Client: The target is the Asp/Glu/hydantoin racemase from Phycisphaerae, and the binder is a minibinder.

Target sequence: MQRQKRITFIHTSPTMIPVFSGLAGQLLTGVQVLHMVDEALLMDITSFQQVPKATLKRAVLHVLNADQAGTDLIMVTCSSIGPAVQIAGQLINTPVLRVDEPMAELAVKTGARIGVLATLPSTLIPTTELIHGKAKAISREIQLKTDLCQGAFAAIISGDSQTHDMIVRSAILRMAQEVDVIVLAQASMARVADSIPKGQVRTPILSSPRPAVERAALILGCGNA

Starting binder sequence: MKILFADRYPERGHLYASAEENGVEFNAVAFYLGDDPDLDDDDRDDDDYEVKVWGPDGRKLRISRAYARRIVRAAKEYLRAQ

Structure prediction before any mutation:
Amino acid sequence: MQRQKRITFIHTSPTMIPVFSGLAGQLLTGVQVLHMVDEALLMDITSFQQVPKATLKRAVLHVLNADQAGTDLIMVTCSSIGPAVQIAGQLINTPVLRVDEPMAELAVKTGARIGVLATLPSTLIPTTELIHGKAKAISREIQLKTDLCQGAFAAIISGDSQTHDMIVRSAILRMAQEVDVIVLAQASMARVADSIPKGQVRTPILSSPRPAVERAALILGCGNA
Amino acid sequence: MKILFADRYPERGHLYASAEENGVEFNAVAFYLGDDPDLDDDDRDDDDYEVKVWGPDGRKLRISRAYARRIVRAAKEYLRAQ
């Protein structure tokens, strides 16, 4: 009798639950999906330019708790706390996946000039360090250009999604003129990229959620096996 | 004022500008509030926009109507040159 595999997603926002549940329904057929959310982490991520050590420690503890509860794979879906994955992974046998890792791997294989778009400062360092690490792993020289899409985060937290989407869209269009590939550092930005008409931007635009769940399917041996 | 990038949105003629003045970069969104969104940019009154501006720290900036008009005009000039 086959045992049902389990994936546990660790989020900083409940808004990510429908995103990853939808992808898991498409790509992780037969896998039990659990979600852990700690909204208190989001306060620190939005308040500081760099994630405090105490905040990162709490993210590590969530990964350890998910392992202790029993799961076949753990995915951390917030890029700002992505460094917790390497730390926690040294302490447990359960695979732990950083949501932006497959996207970063694809970016360095796609081109040498890589644009990184974010709306939160706390995402930039973890994202750029991840991308540099992936480039070094394949011995590729790269150039990173970053854009914080100033105003976009303030707009979305005040309920003004139209202004957020306009700023992010324009940042994509500007960056596309300057780089070989664009990386959207936050999962929430994928919606905006999807709204750009095909053919308007030739530069590949990469987001994290779908490639991460595709990687999860491979690790779990499900969906397409 | 130097426009670093500007864009025209498909709906209602709204404008985006990334700009710099006196070493300070800012992002601006200009919402067209006029009665006829099918007008070309040059036929839209520069005073018919509601302009929101954010500085490099992500804070919203208060600007005068005269400054808002300058942003709209400069964005339109940038877009004409494209």

The structures and binding effects discussed here are all computed estimates, and only experiments could confirm them. The starting design is the first reference. What is the expected binding outcome of P56A, in a binder loop?

Consultant: Probably much diminished binding, so the starting design stays the reference. Pro56 uses its backbone to hydrogen-bond with the target's Gln150, and Ala56 keeps that bond in the model. The listed contacts therefore don't explain the loss. One possible reason is that alanine is less rigid than proline, which could leave the loop less well held.

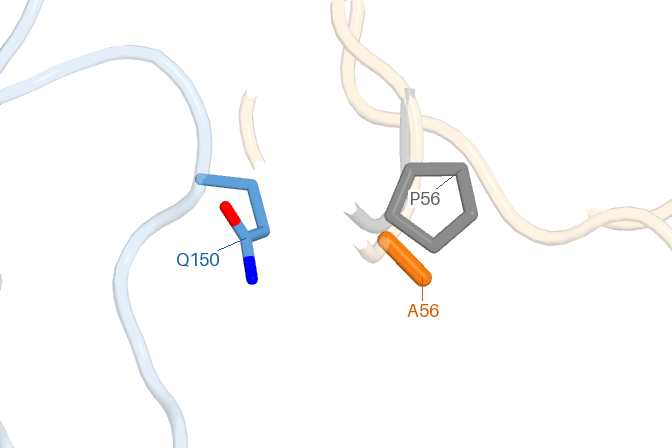
Close-up of P56A beside the target's Gln150, with the old side chain in gray, the new one in orange and the target in blue. Throughout, dashed lines are the polar contacts of just the one model drawn; some don't hold up in repeat predictions, and the text doesn't count them.

Client: Is it correct to say that the F5Y variant, changed on the binder's first strand, outperforms the reference in binding the target?

Consultant: Incorrect; its predicted performance is on par, and the reference is unchanged. Phe5 lies against Ser170, Leu173 and Arg174 of the target, and Tyr5 touches the same three residues. Both side chains are aromatic and similar in size, so the added hydroxyl seems to matter little here.

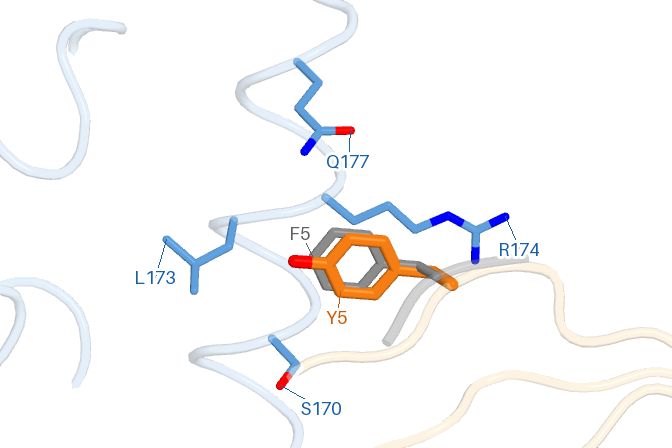
Close-up of F5Y with the target's Ser170, Leu173, Arg174 and Gln177.

Client: Can you please tell me, is the W54A variant, on the fourth strand, better, worse, or the same as the reference for binding the target?

Consultant: Much worse, according to the predictions, so the reference stays. Trp54 is a broad aromatic side chain that covers the target's Gln150, Gly151, Thr163 and Ile167. With Ala54, the modelling no longer settles on a placement of the binder that can be trusted, so there are no new contacts to compare. Alanine is probably too small to fill the space the tryptophan occupies.

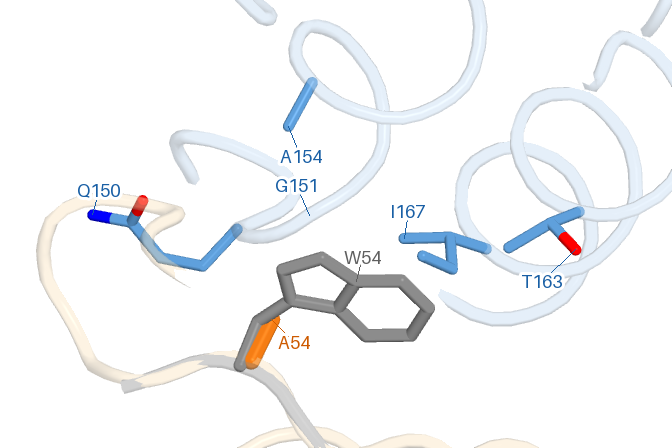
Close-up of W54A, laid onto the earlier design's pose, with the target's Gln150, Gly151, Ala154, Thr163 and Ile167.

Client: What is the expected binding outcome of D7Y, on the first strand?

Consultant: Probably much diminished binding; the reference is kept. Asp7 forms a salt bridge with the target's Arg169 and a hydrogen bond with Ser170. Tyr7 loses both, leaning on Leu173 and hydrogen-bonding to Gln200 instead. Tyrosine carries no negative charge to pair with the arginine, and the new contacts don't appear to make up for that.

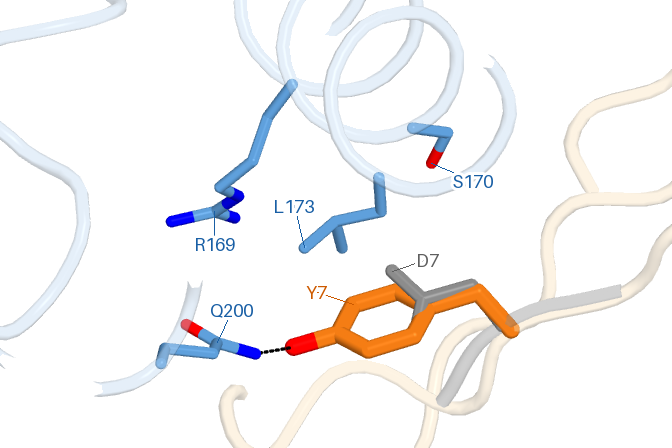
Close-up of D7Y with the target's Arg169, Ser170, Leu173 and Gln200.

Client: Is it correct to say that the Y16T variant, on the second strand, outperforms the reference in binding the target?

Consultant: Incorrect; it is predicted to underperform by a wide margin, and the reference stands. Tyr16 sits against the target's Ile167 and Ser170. With Thr16, the predicted complex has no dependable arrangement, so its contacts can't be read. Threonine is much smaller and has no aromatic ring, which likely leaves this part of the interface underfilled.

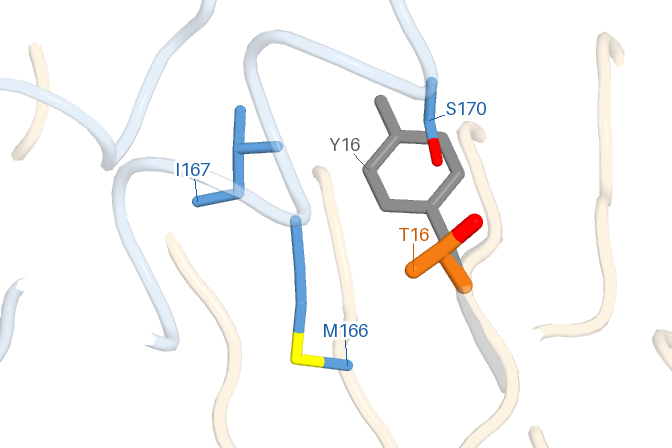
Close-up of Y16T, laid onto the earlier design's pose, with the target's Met166, Ile167 and Ser170.

Client: Can you please tell me, is the Y9Q variant, on the first strand, better, worse, or the same as the reference for binding the target?

Consultant: About the same, as predicted, so the reference doesn't change. That is surprising given the contacts. Tyr9 rests on Met166 and Arg169 of the target, and hydrogen-bonds to Ser170 and to the backbone of Met166. Gln9 holds on to none of these in a lasting way. The contacts don't show why the loss costs so little; it may be that Tyr9 contributes less than its list of contacts suggests.

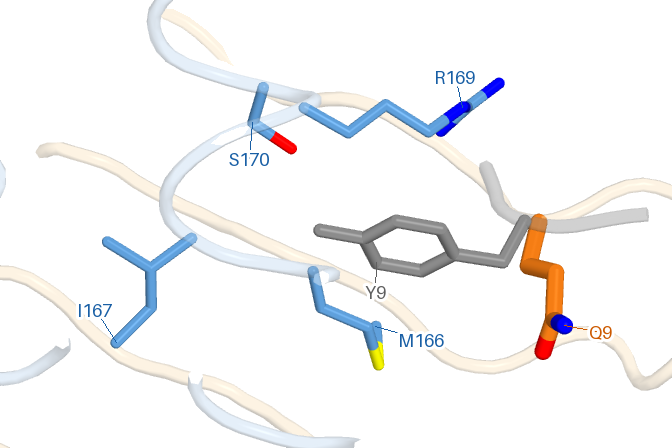
Close-up of Y9Q with the target's Met166, Ile167, Arg169 and Ser170.

Client: What is the expected binding outcome of G55L, in the loop just after Trp54?

Consultant: Probably much diminished binding, and the reference is retained. Gly55 has only a marginal contact with the target's Gln150, so little is lost there directly. With Leu55, however, the model gives no reliable position for the binder. Glycine has no side chain, and the likely problem is that this tight spot has no room for leucine's bulk.

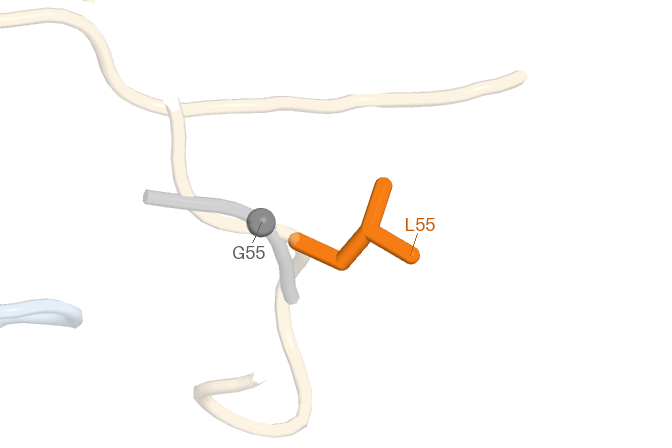
Close-up of G55L, where no target residue is near enough to be drawn.

Client: Is it correct to say that the E11Y variant, in a loop after the first strand, outperforms the reference in binding the target?

Consultant: Incorrect; it is predicted to underperform, so the reference holds. Neither Glu11 nor Tyr11 keeps a stable contact with the target. The one recorded change is next door, where the binder's Pro10 comes to rest on the target's Arg169. That looks like a gain, so the contacts leave the poorer result unexplained.

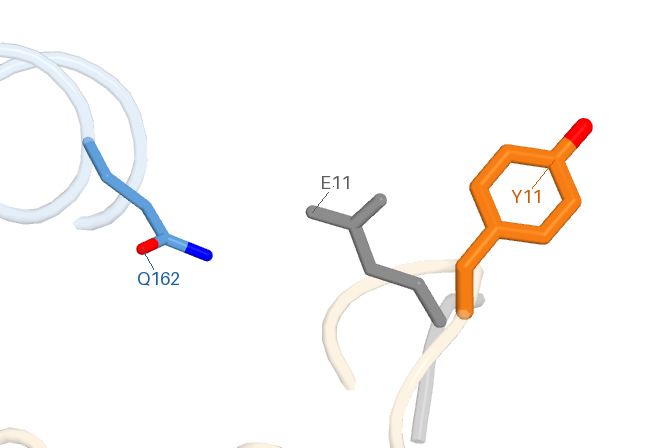
Close-up of E11Y with the target's Gln162.

Client: Can you please tell me, is the W54F variant better, worse, or the same as the reference for binding the target?

Consultant: Better, by prediction, so the design with Phe54 becomes the new reference. Trp54 touches the target's Gln150, Gly151, Thr163 and Ile167; Phe54 lets go of Gln150 and keeps the other three. Phenylalanine is smaller but still aromatic and nonpolar, and it may simply fit this site more comfortably than the bulkier tryptophan.

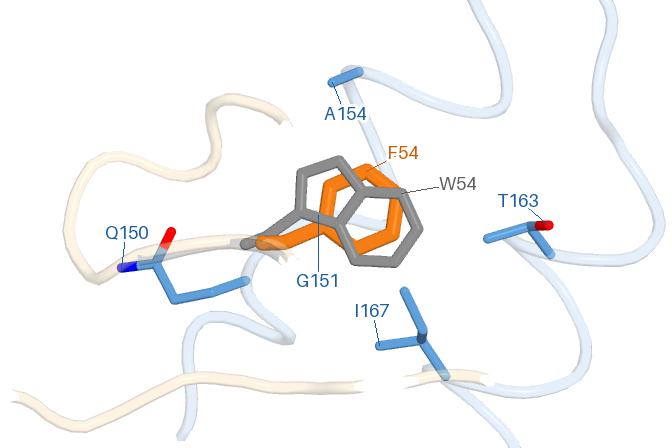
Close-up of W54F with the target's Gln150, Gly151, Ala154, Thr163 and Ile167.

Client: With Phe54 now in the reference, what is the expected binding outcome of D7Y?

Consultant: Probably diminished binding; the Phe54 design remains the reference. In this model Asp7 has its salt bridge with the target's Arg169, without the hydrogen bond to Ser170. Tyr7 again exchanges the charge pair for contact with Leu173 and a hydrogen bond to Gln200. The missing negative charge is again the likeliest reason.

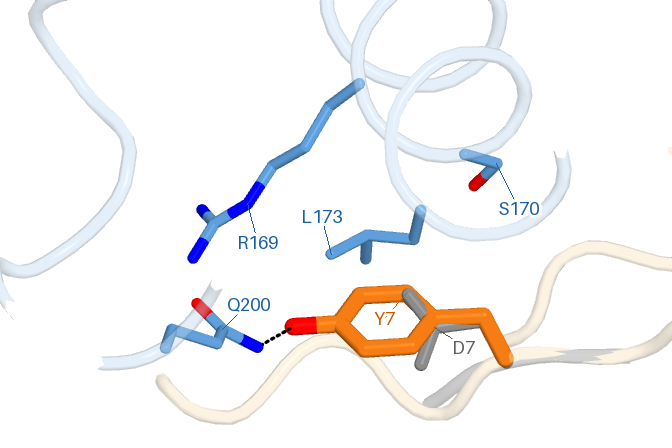
Close-up of D7Y, made in the Phe54 design, with the target's Arg169, Ser170, Leu173 and Gln200.

Client: Is it correct to say that the P10A variant, in the loop after the first strand, outperforms the reference in binding the target?

Consultant: Incorrect; predicted performance is on par, and the reference stays as it is. Pro10 lies against the target's Arg169, while the smaller Ala10 has no lasting contact. Losing that touch makes no visible difference, which suggests it adds little to the predicted binding.

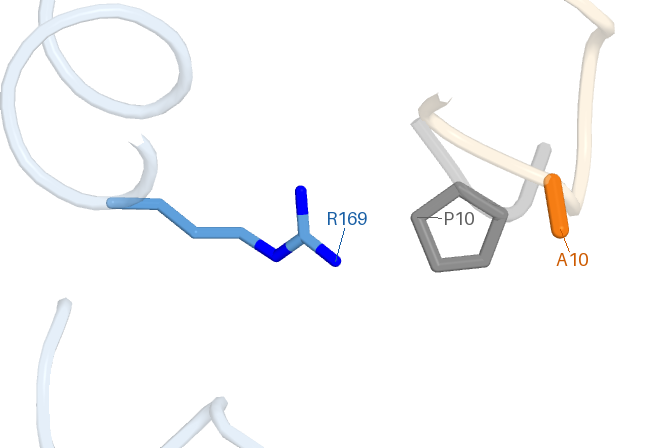
Close-up of P10A with the target's Arg169.

Client: Can you please tell me, is the F54M variant better, worse, or the same as the reference for binding the target?

Consultant: Much worse, the predictions say, so Phe54 stays in the reference. Phe54 rests on the target's Gly151, Thr163 and Ile167. Once Met54 replaces it, the model can't place the binder with any assurance. Methionine is nonpolar and fairly large, but it isn't aromatic, so a flat ring seems to matter here as well as bulk.

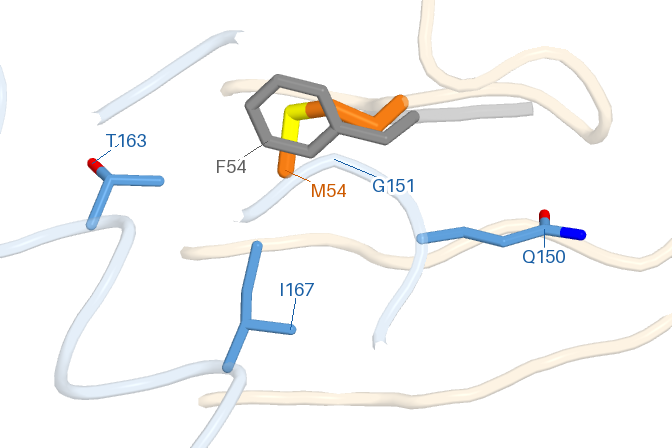
Close-up of F54M with the target's Gln150, Gly151, Thr163 and Ile167.

Client: What is the expected binding outcome of F54H at the same position?

Consultant: Probably much diminished binding; the reference is unchanged. His54 keeps contact with the target's Gly151 but loses Thr163 and Ile167. Histidine does have an aromatic ring, but a polar one, and that probably suits a site lined by Ile167 less well than phenylalanine does.

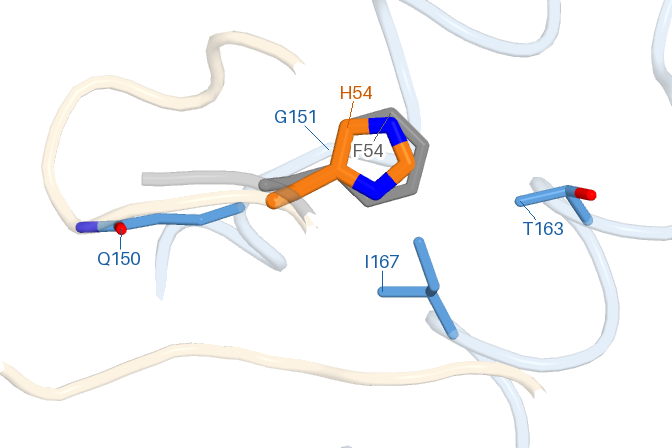
Close-up of F54H with the target's Gln150, Gly151, Thr163 and Ile167.

Client: Is it correct to say that the Y9F variant outperforms the reference in binding the target?

Consultant: Correct; it is predicted to outperform the reference, and the design with both Phe9 and Phe54 takes over that role. In the model being replaced, Tyr9 rests on the target's Met166 and Arg169, and Phe9 touches the same two residues. The replacement removes only a hydroxyl, so a less polar ring may be the better match for Met166. The contacts themselves don't show a difference.

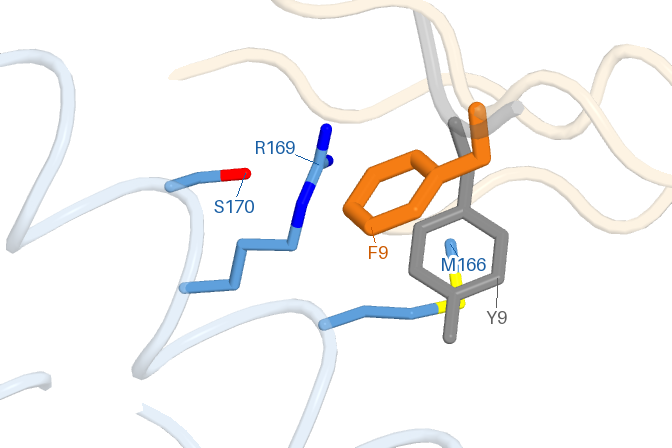
Close-up of Y9F with the target's Met166, Arg169 and Ser170.

Client: Can you please tell me, is the D45E variant, in a binder loop, better, worse, or the same as the reference for binding the target?

Consultant: The same, or nearly so, in the predictions, and the reference is kept. Neither Asp45 nor Glu45 has a stable contact with the target. The replacement also preserves the negative charge, so a neutral result is unsurprising.

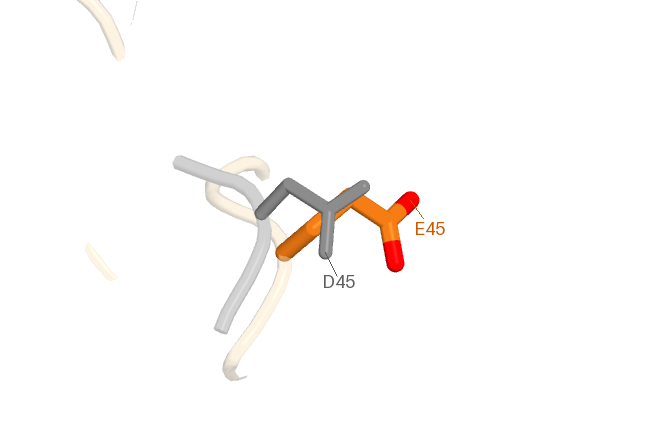
Close-up of D45E, where no target residue is near enough to be drawn.

Client: What is the expected binding outcome of D7Y in the reference that now has Phe9 and Phe54?

Consultant: Probably diminished binding, so Asp7 stays. Here Asp7 has both its salt bridge with the target's Arg169 and its hydrogen bond to Ser170. Tyr7 moves to Leu173 and Gln200, as in the earlier steps. This time the binder's Glu11 forms a salt bridge with Arg169, yet the variant still falls short. A substitute charge from a neighbor doesn't seem to replace Asp7 fully.

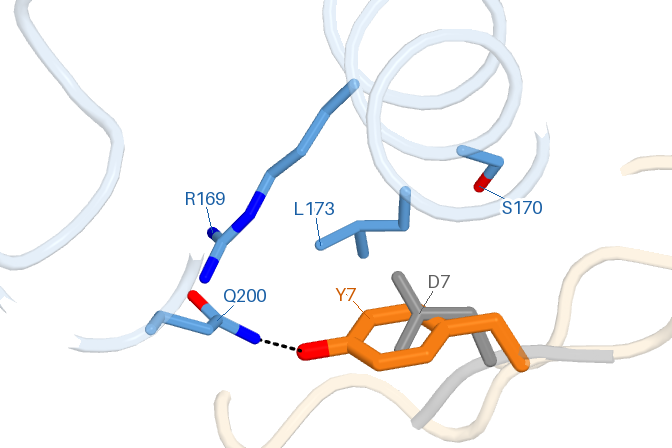
Close-up of D7Y, made in the design with Phe9 and Phe54, with the target's Arg169, Ser170, Leu173 and Gln200.

Client: Is it correct to say that the S18D variant, on the second strand, outperforms the reference in binding the target?

Consultant: Incorrect; it is predicted to underperform, and the reference remains. Ser18 hydrogen-bonds to the target's Arg174, and Asp18 turns that into a salt bridge. On paper that is a stronger pairing, but Asp7 loses its hydrogen bond to Ser170 in the same model. The new charge may therefore disturb more than it adds, though the contacts don't settle the matter.

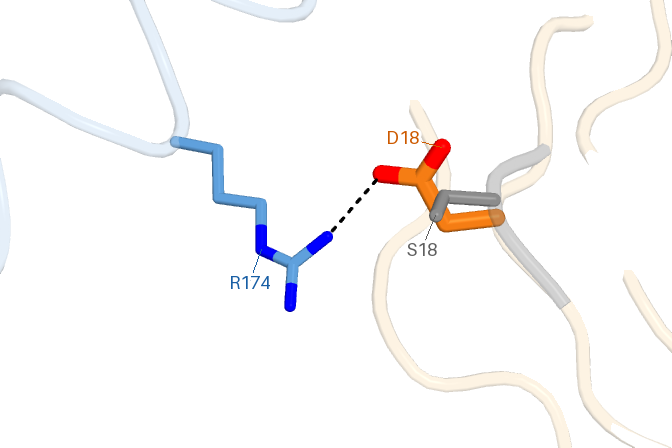
Close-up of S18D with the target's Arg174.

Client: Can you please tell me, is the F5M variant better, worse, or the same as the reference for binding the target?

Consultant: Much worse, as predicted, so the reference is left alone. Phe5 covers the target's Ser170, Leu173 and Arg174, whereas Met5 reaches only Arg174. Nearby, the binder's Tyr16 gains a hydrogen bond to Arg174 and Ser18 loses its own. Methionine lacks an aromatic ring, which probably explains the poorer cover.

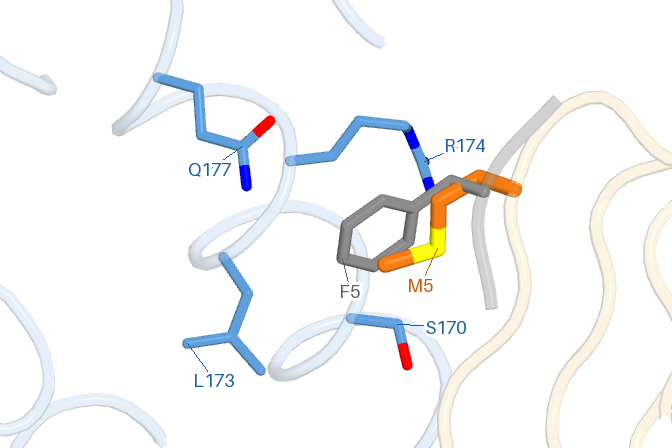
Close-up of F5M with the target's Ser170, Leu173, Arg174 and Gln177.

Client: Which design is the best overall, then?

Consultant: The one with W54F and Y9F together, which is predicted to bind far better than the starting design. Each replacement improves on the reference of its own step.

Final binder sequence: MKILFADRFPERGHLYASAEENGVEFNAVAFYLGDDPDLDDDDRDDDDYEVKVFGPDGRKLRISRAYARRIVRAAKEYLRAQ

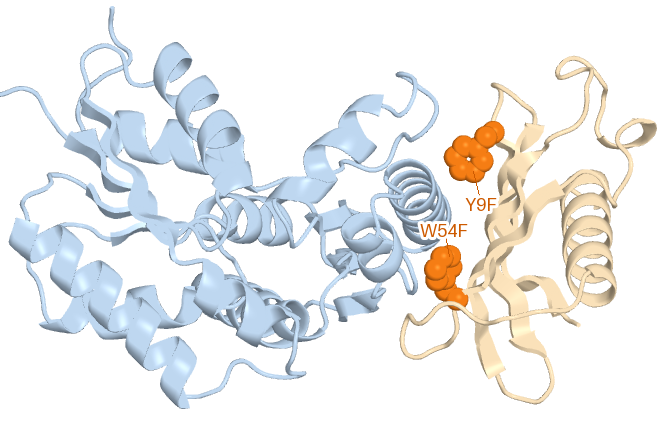
The whole final complex, with the target in pale blue, the binder in pale orange and the side chains that differ from the start as orange spheres.

Client: What does this target want from a binder?

Consultant: The predictions favor aromatic side chains along the target's helical surface. Position 54 needs a nonpolar ring against Gly151, Thr163 and Ile167: phenylalanine ranks above tryptophan, while alanine, methionine and histidine all fare much worse. Position 5 accepts phenylalanine or tyrosine over Ser170, Leu173 and Arg174, but not methionine. Position 16 favors tyrosine over threonine. Position 9 is more tolerant, since glutamine matches tyrosine there, but phenylalanine does best.

Charge matters at position 7, where aspartate faces Arg169 and tyrosine loses out in every background tried. More negative charge isn't automatically better, though: serine is preferred to aspartate at position 18, even though aspartate can pair with Arg174.

In the loop near Gln150, the predictions favor keeping Gly55 and Pro56, and avoiding bulk at position 55. Glu11 is also best left alone, for reasons the contacts don't reveal, while positions 10 and 45 tolerate the mild replacements tried. His14, Asn27, Val29, Phe31, Lys52 and Gly58 also touch the target in the final model, but no step tests them, so their importance remains open.